Target, elongation factor 1-beta from the archaeal TACK group (possibly a single domain of it): MKDLSVIIMGKMVIRYKIFPIDININLQTIYDEIKQKLAGLAEVGQFKTEPIAFGLSALILDIRVDDNVDIDSIESTIKESKNVSELEVIASTKV

Starting nanobody (VHH): QVQLQESGGGLVQPGGSLRLSCAASGTDSSTDNMGWYRQAPGKERELVASIFSFLSPDYAESVEGRFTISRDNVKNTLYLQMNSLKPEDTAMYYCRDFDSGSWGQGTQVTVSS

Folding the sequences together gives this model.
Amino acid sequence: MKDLSVIIMGKMVIRYKIFPIDININLQTIYDEIKQKLAGLAEVGQFKTEPIAFGLSALILDIRVDDNVDIDSIESTIKESKNVSELEVIASTKV
Amino acid sequence: QVQLQESGGGLVQPGGSLRLSCAASGTDSSTDNMGWYRQAPGKERELVASIFSFLSPDYAESVEGRFTISRDNVKNTLYLQMNSLKPEDTAMYYCRDFDSGSWGQGTQVTVSS
Repeated sequence: MKDLSVIIMGKMVIRYKIFPIDININLQTIYDEIKQKLAGLAEVGQFKTEPIAFGLSALILDIRVDDNVDIDSIESTIKESKNVSELEVIASTKV
Repeated sequence: QVQLQESGGGLVQPGGSLRLSCAASGTDSSTDNMGWYRQAPGKERELVASIFSFLSPDYAESVEGRFTISRDNVKNTLYLQMNSLKPEDTAMYYCRDFDSGSWGQGTQVTVSS
């Protein structure tokens, strides 16, 4: 009997809040950089921002990954951007 | 608290179509991220389709190309259009709000000759 079992991997959806280092930073630029760096590792959602205060907005980033992907690698990749000051996990959901 | 009510299930012949609805009500918490699951007798509940506001819809391999998830933001209602139904699609169908973790009570779909 041929074993046709494919490990059916679940996925996670993680919502990050990403703060720029400066209110003058274009959040679209951060988004585009992250999307490029995560290509092949995770699905990056559409561009979304959230006003915080005092003219500052945060990038809201939804990521969909297979369960076997190392989340620390995703977060390290996001933190590699020189324009990112802080990263928060708002939610994570196993789908 | 989010409350979910499924409807639209029923008995249909193979090859037929059904559209399931899930009406969401409750507090002002977001219901942007929702999914459809199904559970056949003796099996675990499995994801059928999911929609997240800023991600592409995702489908189980067994239903891709036949089912379409969609959402009406004005009515706060999630839909599952099910085409080319097969006997193996027979199950109780549940909607889930991912943000609150709430489940609906389910609607039965039976595909039989």

Residues were numbered sequentially along each chain, not by an antibody scheme. The site comprised target strand residues Lys11, Val13, Arg15, Lys48, Asp62, Arg64 and Thr93 to Val95, together with the loop from Glu43 to Gln46. The nanobody engaged it mainly through CDR2, with further contacts from CDR3 and from framework Leu47, which rested on target Val95.

All structures and binding effects were computed with a model, and none was measured. Each variant was built on and compared with the reference, the best design up to that point. Mutated residues below belong to the nanobody, and their contact partners to the target.

The first variant carried Gly101→Glu in CDR3, where the glycine had made no steady contact with the target. It was predicted to bind more avidly than the starting design and became the reference. Glu101 only grazed Thr93, so direct contact explained little. A negative charge may have suited the lysines and arginines of the site, or replacing glycine may have stiffened the loop.

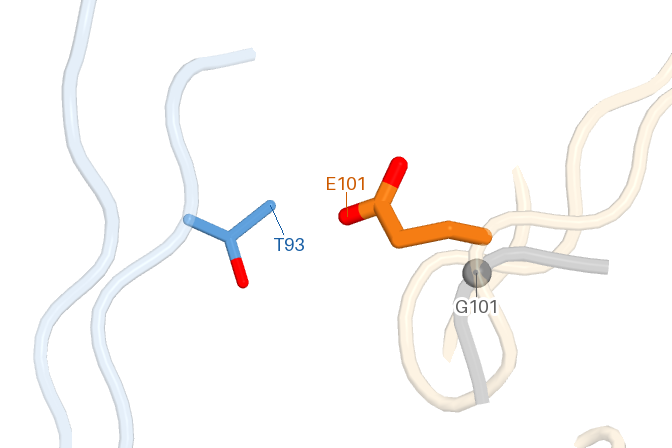
Gly101→Glu beside target Thr93, with the old side chain in gray, the new one in orange and target residues in blue. Here and below, any dashes link polar atoms that lie close in one sampled model; the description keeps to bonds found in a majority of the models.

Phe54→Tyr and Leu55→Phe in CDR2 were combined with Arg96→Lys in CDR3. Phe54 had lain against Gln46 and Lys48 and shared a backbone-to-backbone hydrogen bond with Gln46. Leu55 had contacted Val13, Glu43, Gly45, Asp62 and Arg64, and Arg96 had hydrogen-bonded to the Lys94 backbone. With these mutations, the nanobody was expected to bind far worse. No reliable complex was obtained. Each exchange was chemically conservative, which suggested a close fit somewhere among these positions without showing where.

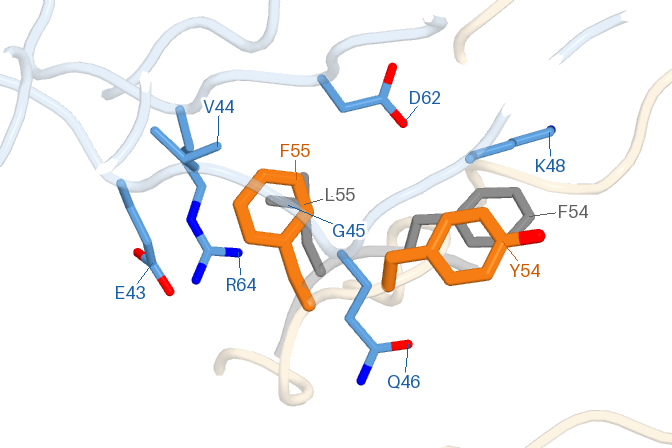
Leu55→Phe and Phe54→Tyr with target Glu43 to Gln46, Lys48, Asp62 and Arg64.

Another variant joined Leu55→Gln, Ser56→Tyr and Arg96→Val. Besides the leucine's packing and the arginine's bond to Lys94, this involved Ser56, whose backbone had hydrogen-bonded to Glu43 and Arg64. Predicted binding was much lower, and the model could not place the nanobody with confidence. A polar group at 55, bulk at 56 or the loss of a side-chain donor at 96 could each have been responsible.

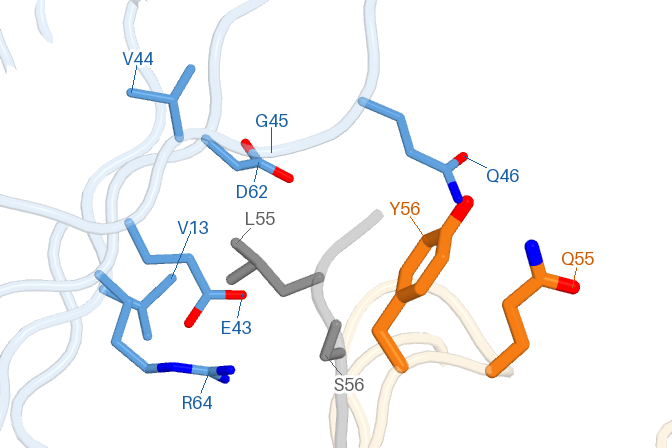
Leu55→Gln and Ser56→Tyr, laid onto the reference pose, with target Val13, Glu43 to Gln46, Asp62 and Arg64.

Phe52→Tyr added a hydroxyl to the CDR2 ring that had rested on Val13 and Val95. This variant was predicted to bind far less avidly than the reference, and its binding mode was left uncertain. Valine side chains cannot form hydrogen bonds, so the hydroxyl may have been buried without a partner.

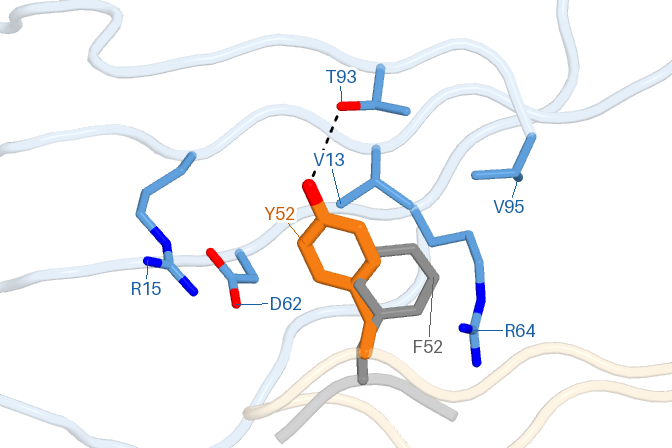
Phe52→Tyr with target Val13, Arg15, Asp62, Arg64, Thr93 and Val95.

Phe52→Ile, Ser56→Ile and Phe98→Leu were introduced together. Phe52 had covered the two valines, Ser56 had bonded to Glu43 and Arg64, and Phe98 in CDR3 had covered Thr93 and Val95. Once these mutations were made, the nanobody was expected to bind much worse, and no dependable pose emerged. Smaller aliphatic groups may have left the surface around Val95 poorly covered, although the branched residue at 56 could also have contributed.

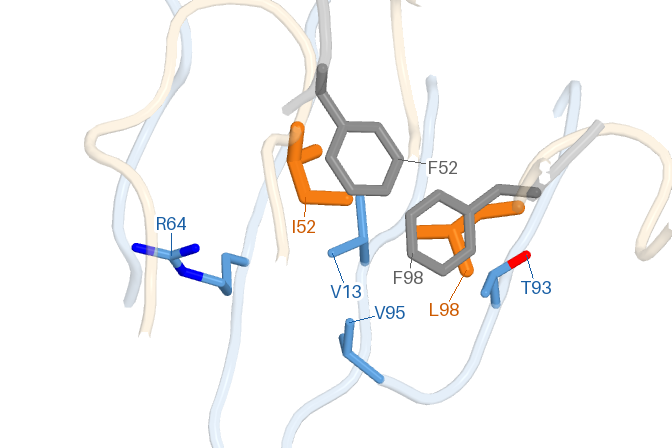
Phe52→Ile and Phe98→Leu with target Val13, Arg64, Thr93 and Val95.

Arg96→Asn altered only the residue that had hydrogen-bonded to the Lys94 backbone. Computed binding was far lower, with no trustworthy arrangement of the two chains. Asparagine can donate hydrogen bonds, but it is neutral and was probably too short to stand in for arginine.

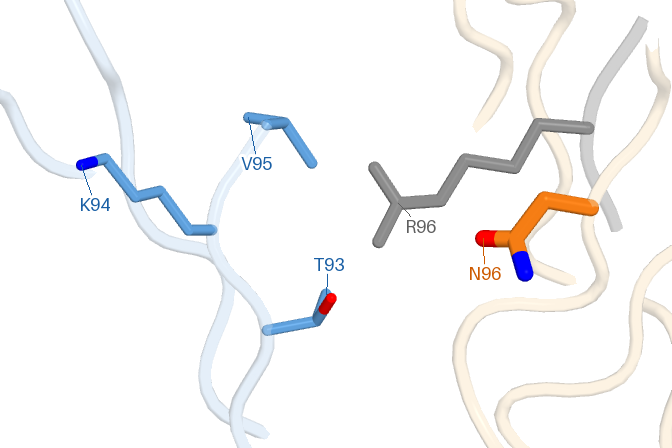
Arg96→Asn with target Thr93, Lys94 and Val95.

Phe98→Leu was then examined alone, replacing the ring that had lain over Thr93 and Val95. The variant was predicted to bind much less avidly than the reference and could not be positioned reliably. This mutation was thus sufficient for a large loss even with Phe52 and Ser56 intact. Hydrophobicity alone apparently could not substitute for the broad, flat face of the ring.

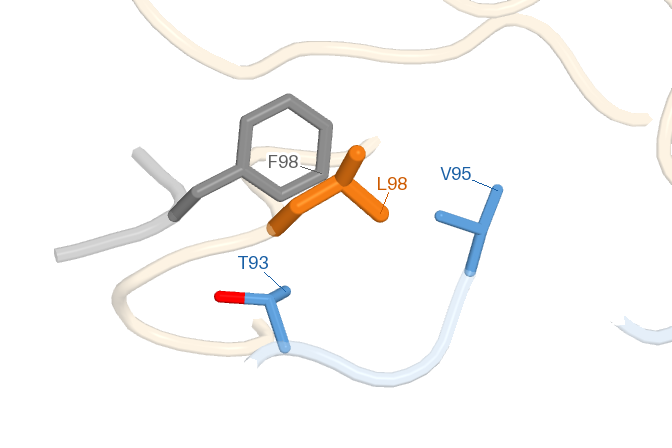
Phe98→Leu with target Thr93 and Val95.

Arg96→Glu reversed the charge of the residue bonded to the Lys94 backbone. With this mutation, the nanobody was expected to bind far worse, and the complex was again ill-defined. A carboxylate cannot donate a hydrogen bond to a backbone carbonyl. Together with the asparagine result, this suggested a need for a long, positively charged donor.

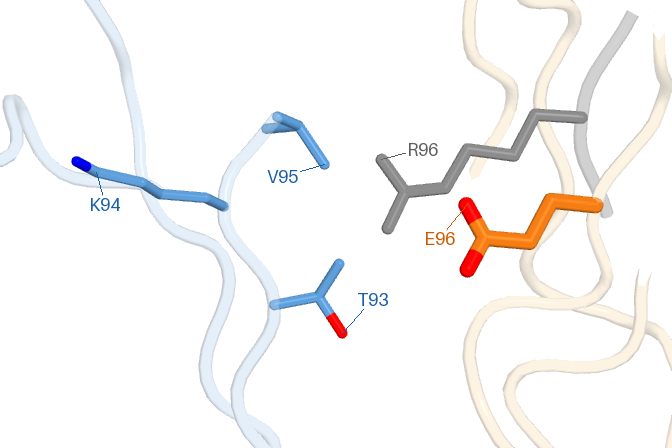
Arg96→Glu with target Thr93, Lys94 and Val95.

Phe54→Tyr was tested by itself, at the ring that had contacted Gln46 and Lys48. Predicted binding held about steady, and the reference was kept. Tyr54 preserved the backbone bond to Gln46, lay against Arg15 and Lys48, and hydrogen-bonded to Lys48. These polar surroundings appeared to accommodate a hydroxyl, though the new bond may only have repaid the cost of shedding water. The loss in the earlier combination therefore more likely arose from Leu55→Phe, Arg96→Lys or both.

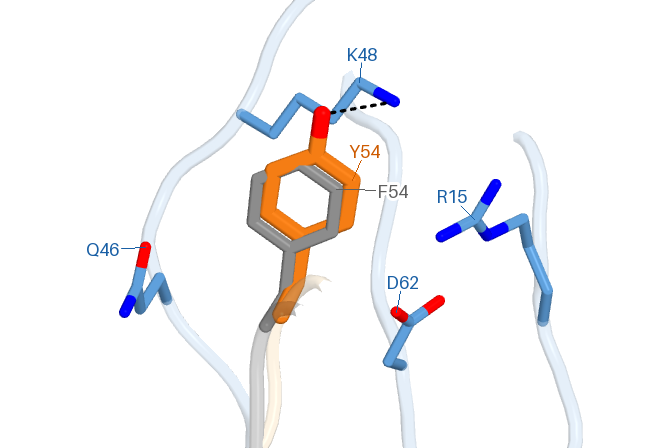
Phe54→Tyr with target Arg15, Gln46, Lys48 and Asp62.

Phe52→Trp enlarged the ring resting on Val13 and Val95. This variant was predicted to bind more avidly and became the new reference, retaining Glu101. Trp52 contacted the same valines, while nearby Ser56 gained further hydrogen bonds to Glu43 and Arg64. The indole may have covered the hydrophobic patch more fully and seated CDR2 better. Since a larger ring was accepted, the loss with tyrosine probably reflected the placement of its hydroxyl more than its size.

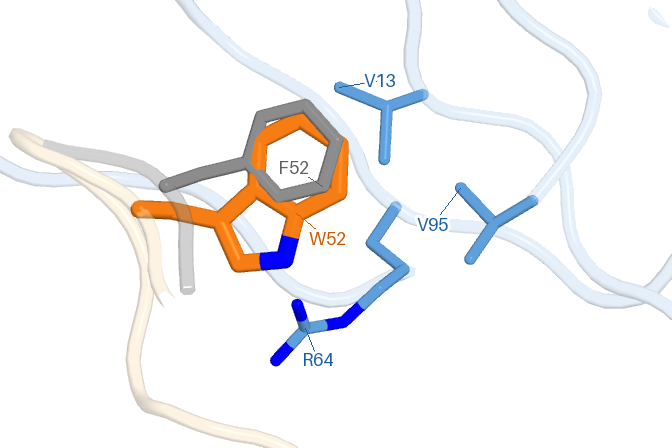
Phe52→Trp with target Val13, Arg64 and Val95.

Asp58→Trp replaced the CDR2 residue that had formed a salt bridge with Lys11. After this mutation, the nanobody was expected to bind much worse, and no convincing pose was found. The likely cause was the exchange of a small anion for a bulky neutral ring beside the positive charges of Lys11 and Arg64.

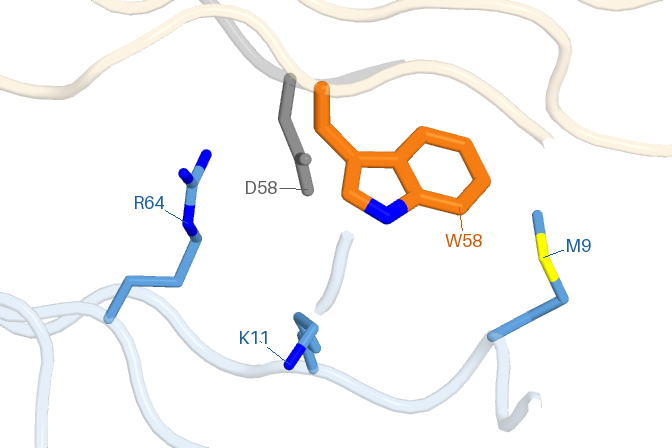
Asp58→Trp with target Met9, Lys11 and Arg64.

Asp28→Gly in CDR1 was combined with Ser53→Glu and Phe54→Trp. Asp28 had made no steady contact, Ser53 had only brushed Gln46, and Phe54 had lain against Gln46 and Lys48. Computed binding was higher, and all three mutations entered the reference. Gly28 remained out of steady contact, and Glu53 lightly touched Arg15. Trp54 kept the backbone bond to Gln46 and the earlier packing, and also reached Asp62. The broader ring and an acid near Arg15 were both plausible contributors, but no mutation in the set was tested alone.

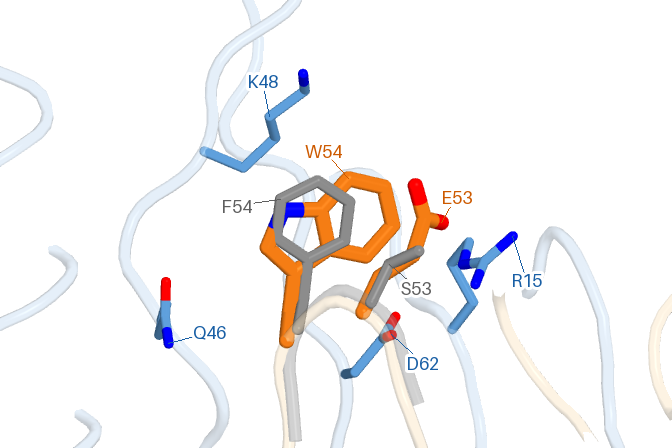
Phe54→Trp and Ser53→Glu with target Arg15, Gln46, Lys48 and Asp62.

The next variant carried Trp52→Tyr, Glu53→Ser and Asp58→Arg. Trp52 had covered Val13 and Val95, Glu53 had grazed Arg15, and Asp58 had paired with Lys11 while lying against Arg64. It was predicted to bind far less avidly than the reference and gave no reliable complex. Tyrosine at 52 had already been unfavorable alone, and arginine at 58 would be expected to repel Lys11 and Arg64, but the contributions could not be separated.

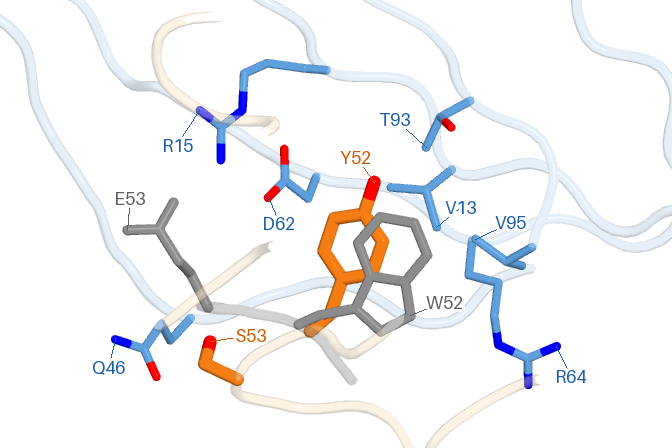
Trp52→Tyr and Glu53→Ser with target Val13, Arg15, Gln46, Asp62, Arg64, Thr93 and Val95.

Asn33→Trp in CDR1 was joined by Leu55→Tyr and Pro57→Val in CDR2. Asn33 and Pro57 had made only marginal contact with Arg15 and Arg64, respectively, whereas Leu55 had sat among Val13, Glu43, Gly45, Asp62 and Arg64. With these mutations, the nanobody was expected to bind far worse, and its placement was uncertain. Crowding at 55 was a possible cause, as were added bulk at 33 and the loss of proline's restraint on the loop.

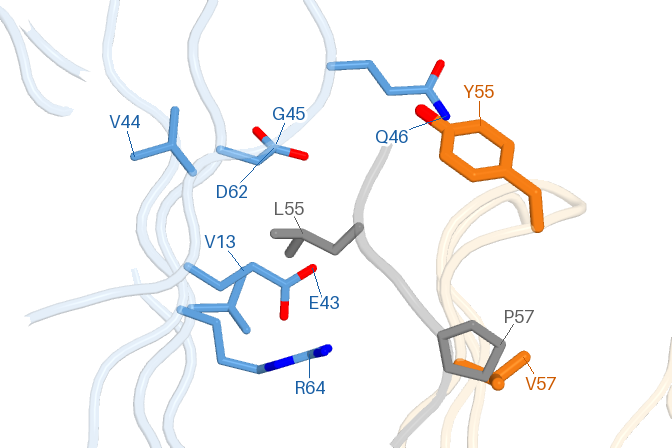
Leu55→Tyr and Pro57→Val, overlaid on the reference pose, with target Val13, Glu43 to Gln46, Asp62 and Arg64.

Leu55→Phe was examined alone, in the same niche between Val13, Asp62, Arg64 and the target loop. Predicted binding was much lower. Phe55 kept all of the leucine's partners and added Ile63, and Glu101 gained a hydrogen bond to Thr93. However, Trp54 lost its backbone bond to Gln46, and Ser56 lost its bonds to Glu43. The larger ring seemed to wedge CDR2 away from the target loop, at a cost that the added contacts did not offset.

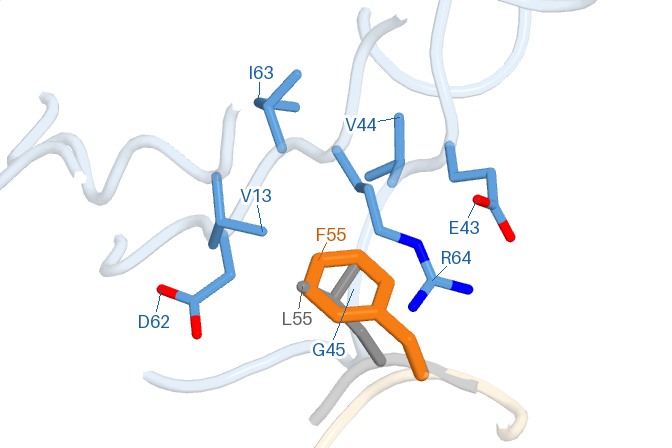
Leu55→Phe with target Val13, Glu43 to Gly45 and Asp62 to Arg64.

Leu55→Arg put a long, charged side chain where leucine had contacted Val13, Gly45, Arg64 and the acidic Glu43 and Asp62. The variant was predicted to bind far less avidly than the reference, and no well-defined pose resulted. Despite the nearby acids, this niche appeared to favor a compact nonpolar group. Arginine probably fitted poorly and brought its charge close to Arg64.

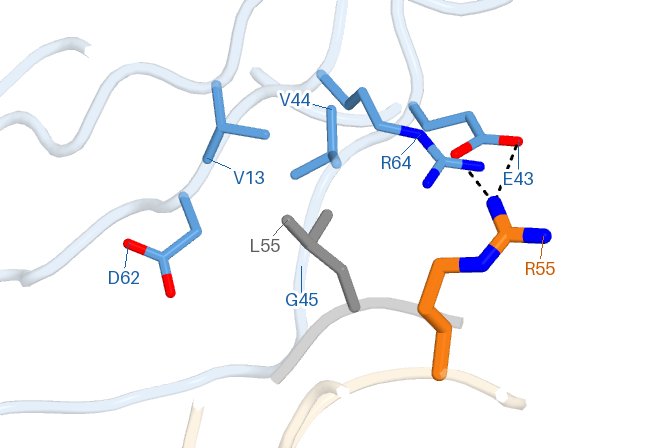
Leu55→Arg with target Val13, Glu43 to Gly45, Asp62 and Arg64.

Asp58→Val exchanged the acid that had paired with Lys11 and rested on Arg64 for a nonpolar residue of similar size. With this mutation, the nanobody was expected to bind worse. Val58 made no salt bridge and only skimmed Arg64, although Arg96 and Glu101 gained hydrogen bonds to Thr93. A loss without much added bulk suggested that the charge itself mattered.

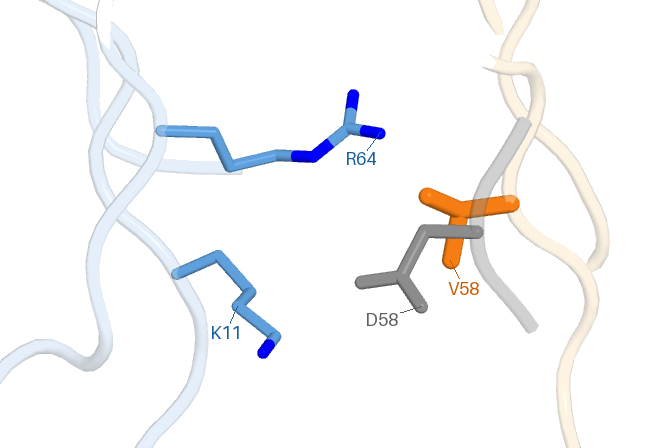
Asp58→Val with target Lys11 and Arg64.

Asp58→His placed an imidazole at the same salt-bridging position. Computed binding was far lower. His58 lay against Lys11 but neither formed a salt bridge nor kept the Arg64 contact. Histidine and tryptophan both fared worse than valine, suggesting that bulk here compounded the loss of negative charge.

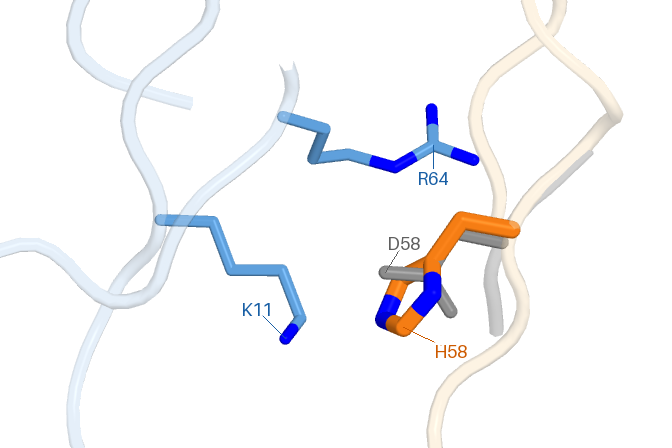
Asp58→His with target Lys11 and Arg64.

Phe98→Ile substituted a β-branched side chain for the ring over Thr93 and Val95. This variant was predicted to bind less avidly than the reference. Ile98 still contacted Thr93 but no longer reached Val95, consistent with a need for the ring's breadth. The contacts did not explain why the loss was milder than with leucine, which had been tested on an earlier reference.

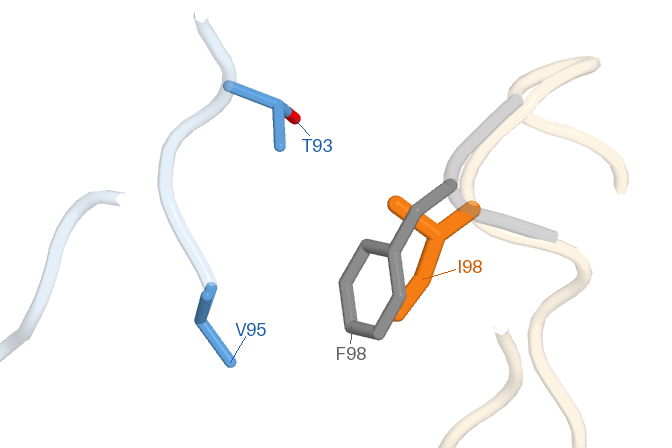
Phe98→Ile with target Thr93 and Val95.

The best design overall carried Asp28→Gly, Phe52→Trp, Ser53→Glu, Phe54→Trp and Gly101→Glu. Its interface was modelled with confidence, and it was predicted to bind far better than the starting nanobody.

Final sequence: QVQLQESGGGLVQPGGSLRLSCAASGTGSSTDNMGWYRQAPGKERELVASIWEWLSPDYAESVEGRFTISRDNVKNTLYLQMNSLKPEDTAMYYCRDFDSESWGQGTQVTVSS

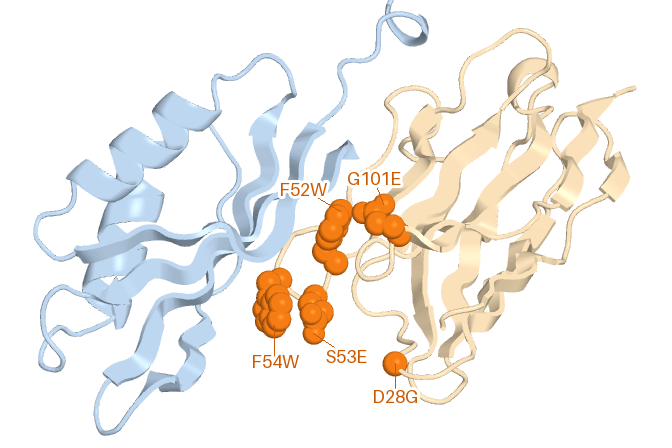
The final complex, with the target in pale blue, the nanobody in pale orange and side chains that differ from the start as orange spheres.

Overall, the predictions favored broad aromatic cover for the target's Val13 and Val95, supplied by nanobody Trp52 and Phe98 alongside framework Leu47. Tyrosine at 52 and aliphatic residues at 98 were disfavored. Position 54 accepted phenylalanine or tyrosine, and held tryptophan in the best design. Position 55 favored leucine over larger or charged residues, apparently because it let Trp54 and Ser56 keep their hydrogen bonds to target Gln46 and Glu43.

Around this core, the predictions favored a small acid at 58 for target Lys11 and arginine at 96 for the target's Lys94 backbone. Glutamate was favorable at 101 and compatible at 53, near target Arg15. They argued against removing the charge at 58 or 96, and against adding bulk where it would cost the hydrogen bonds between CDR2 and the target loop.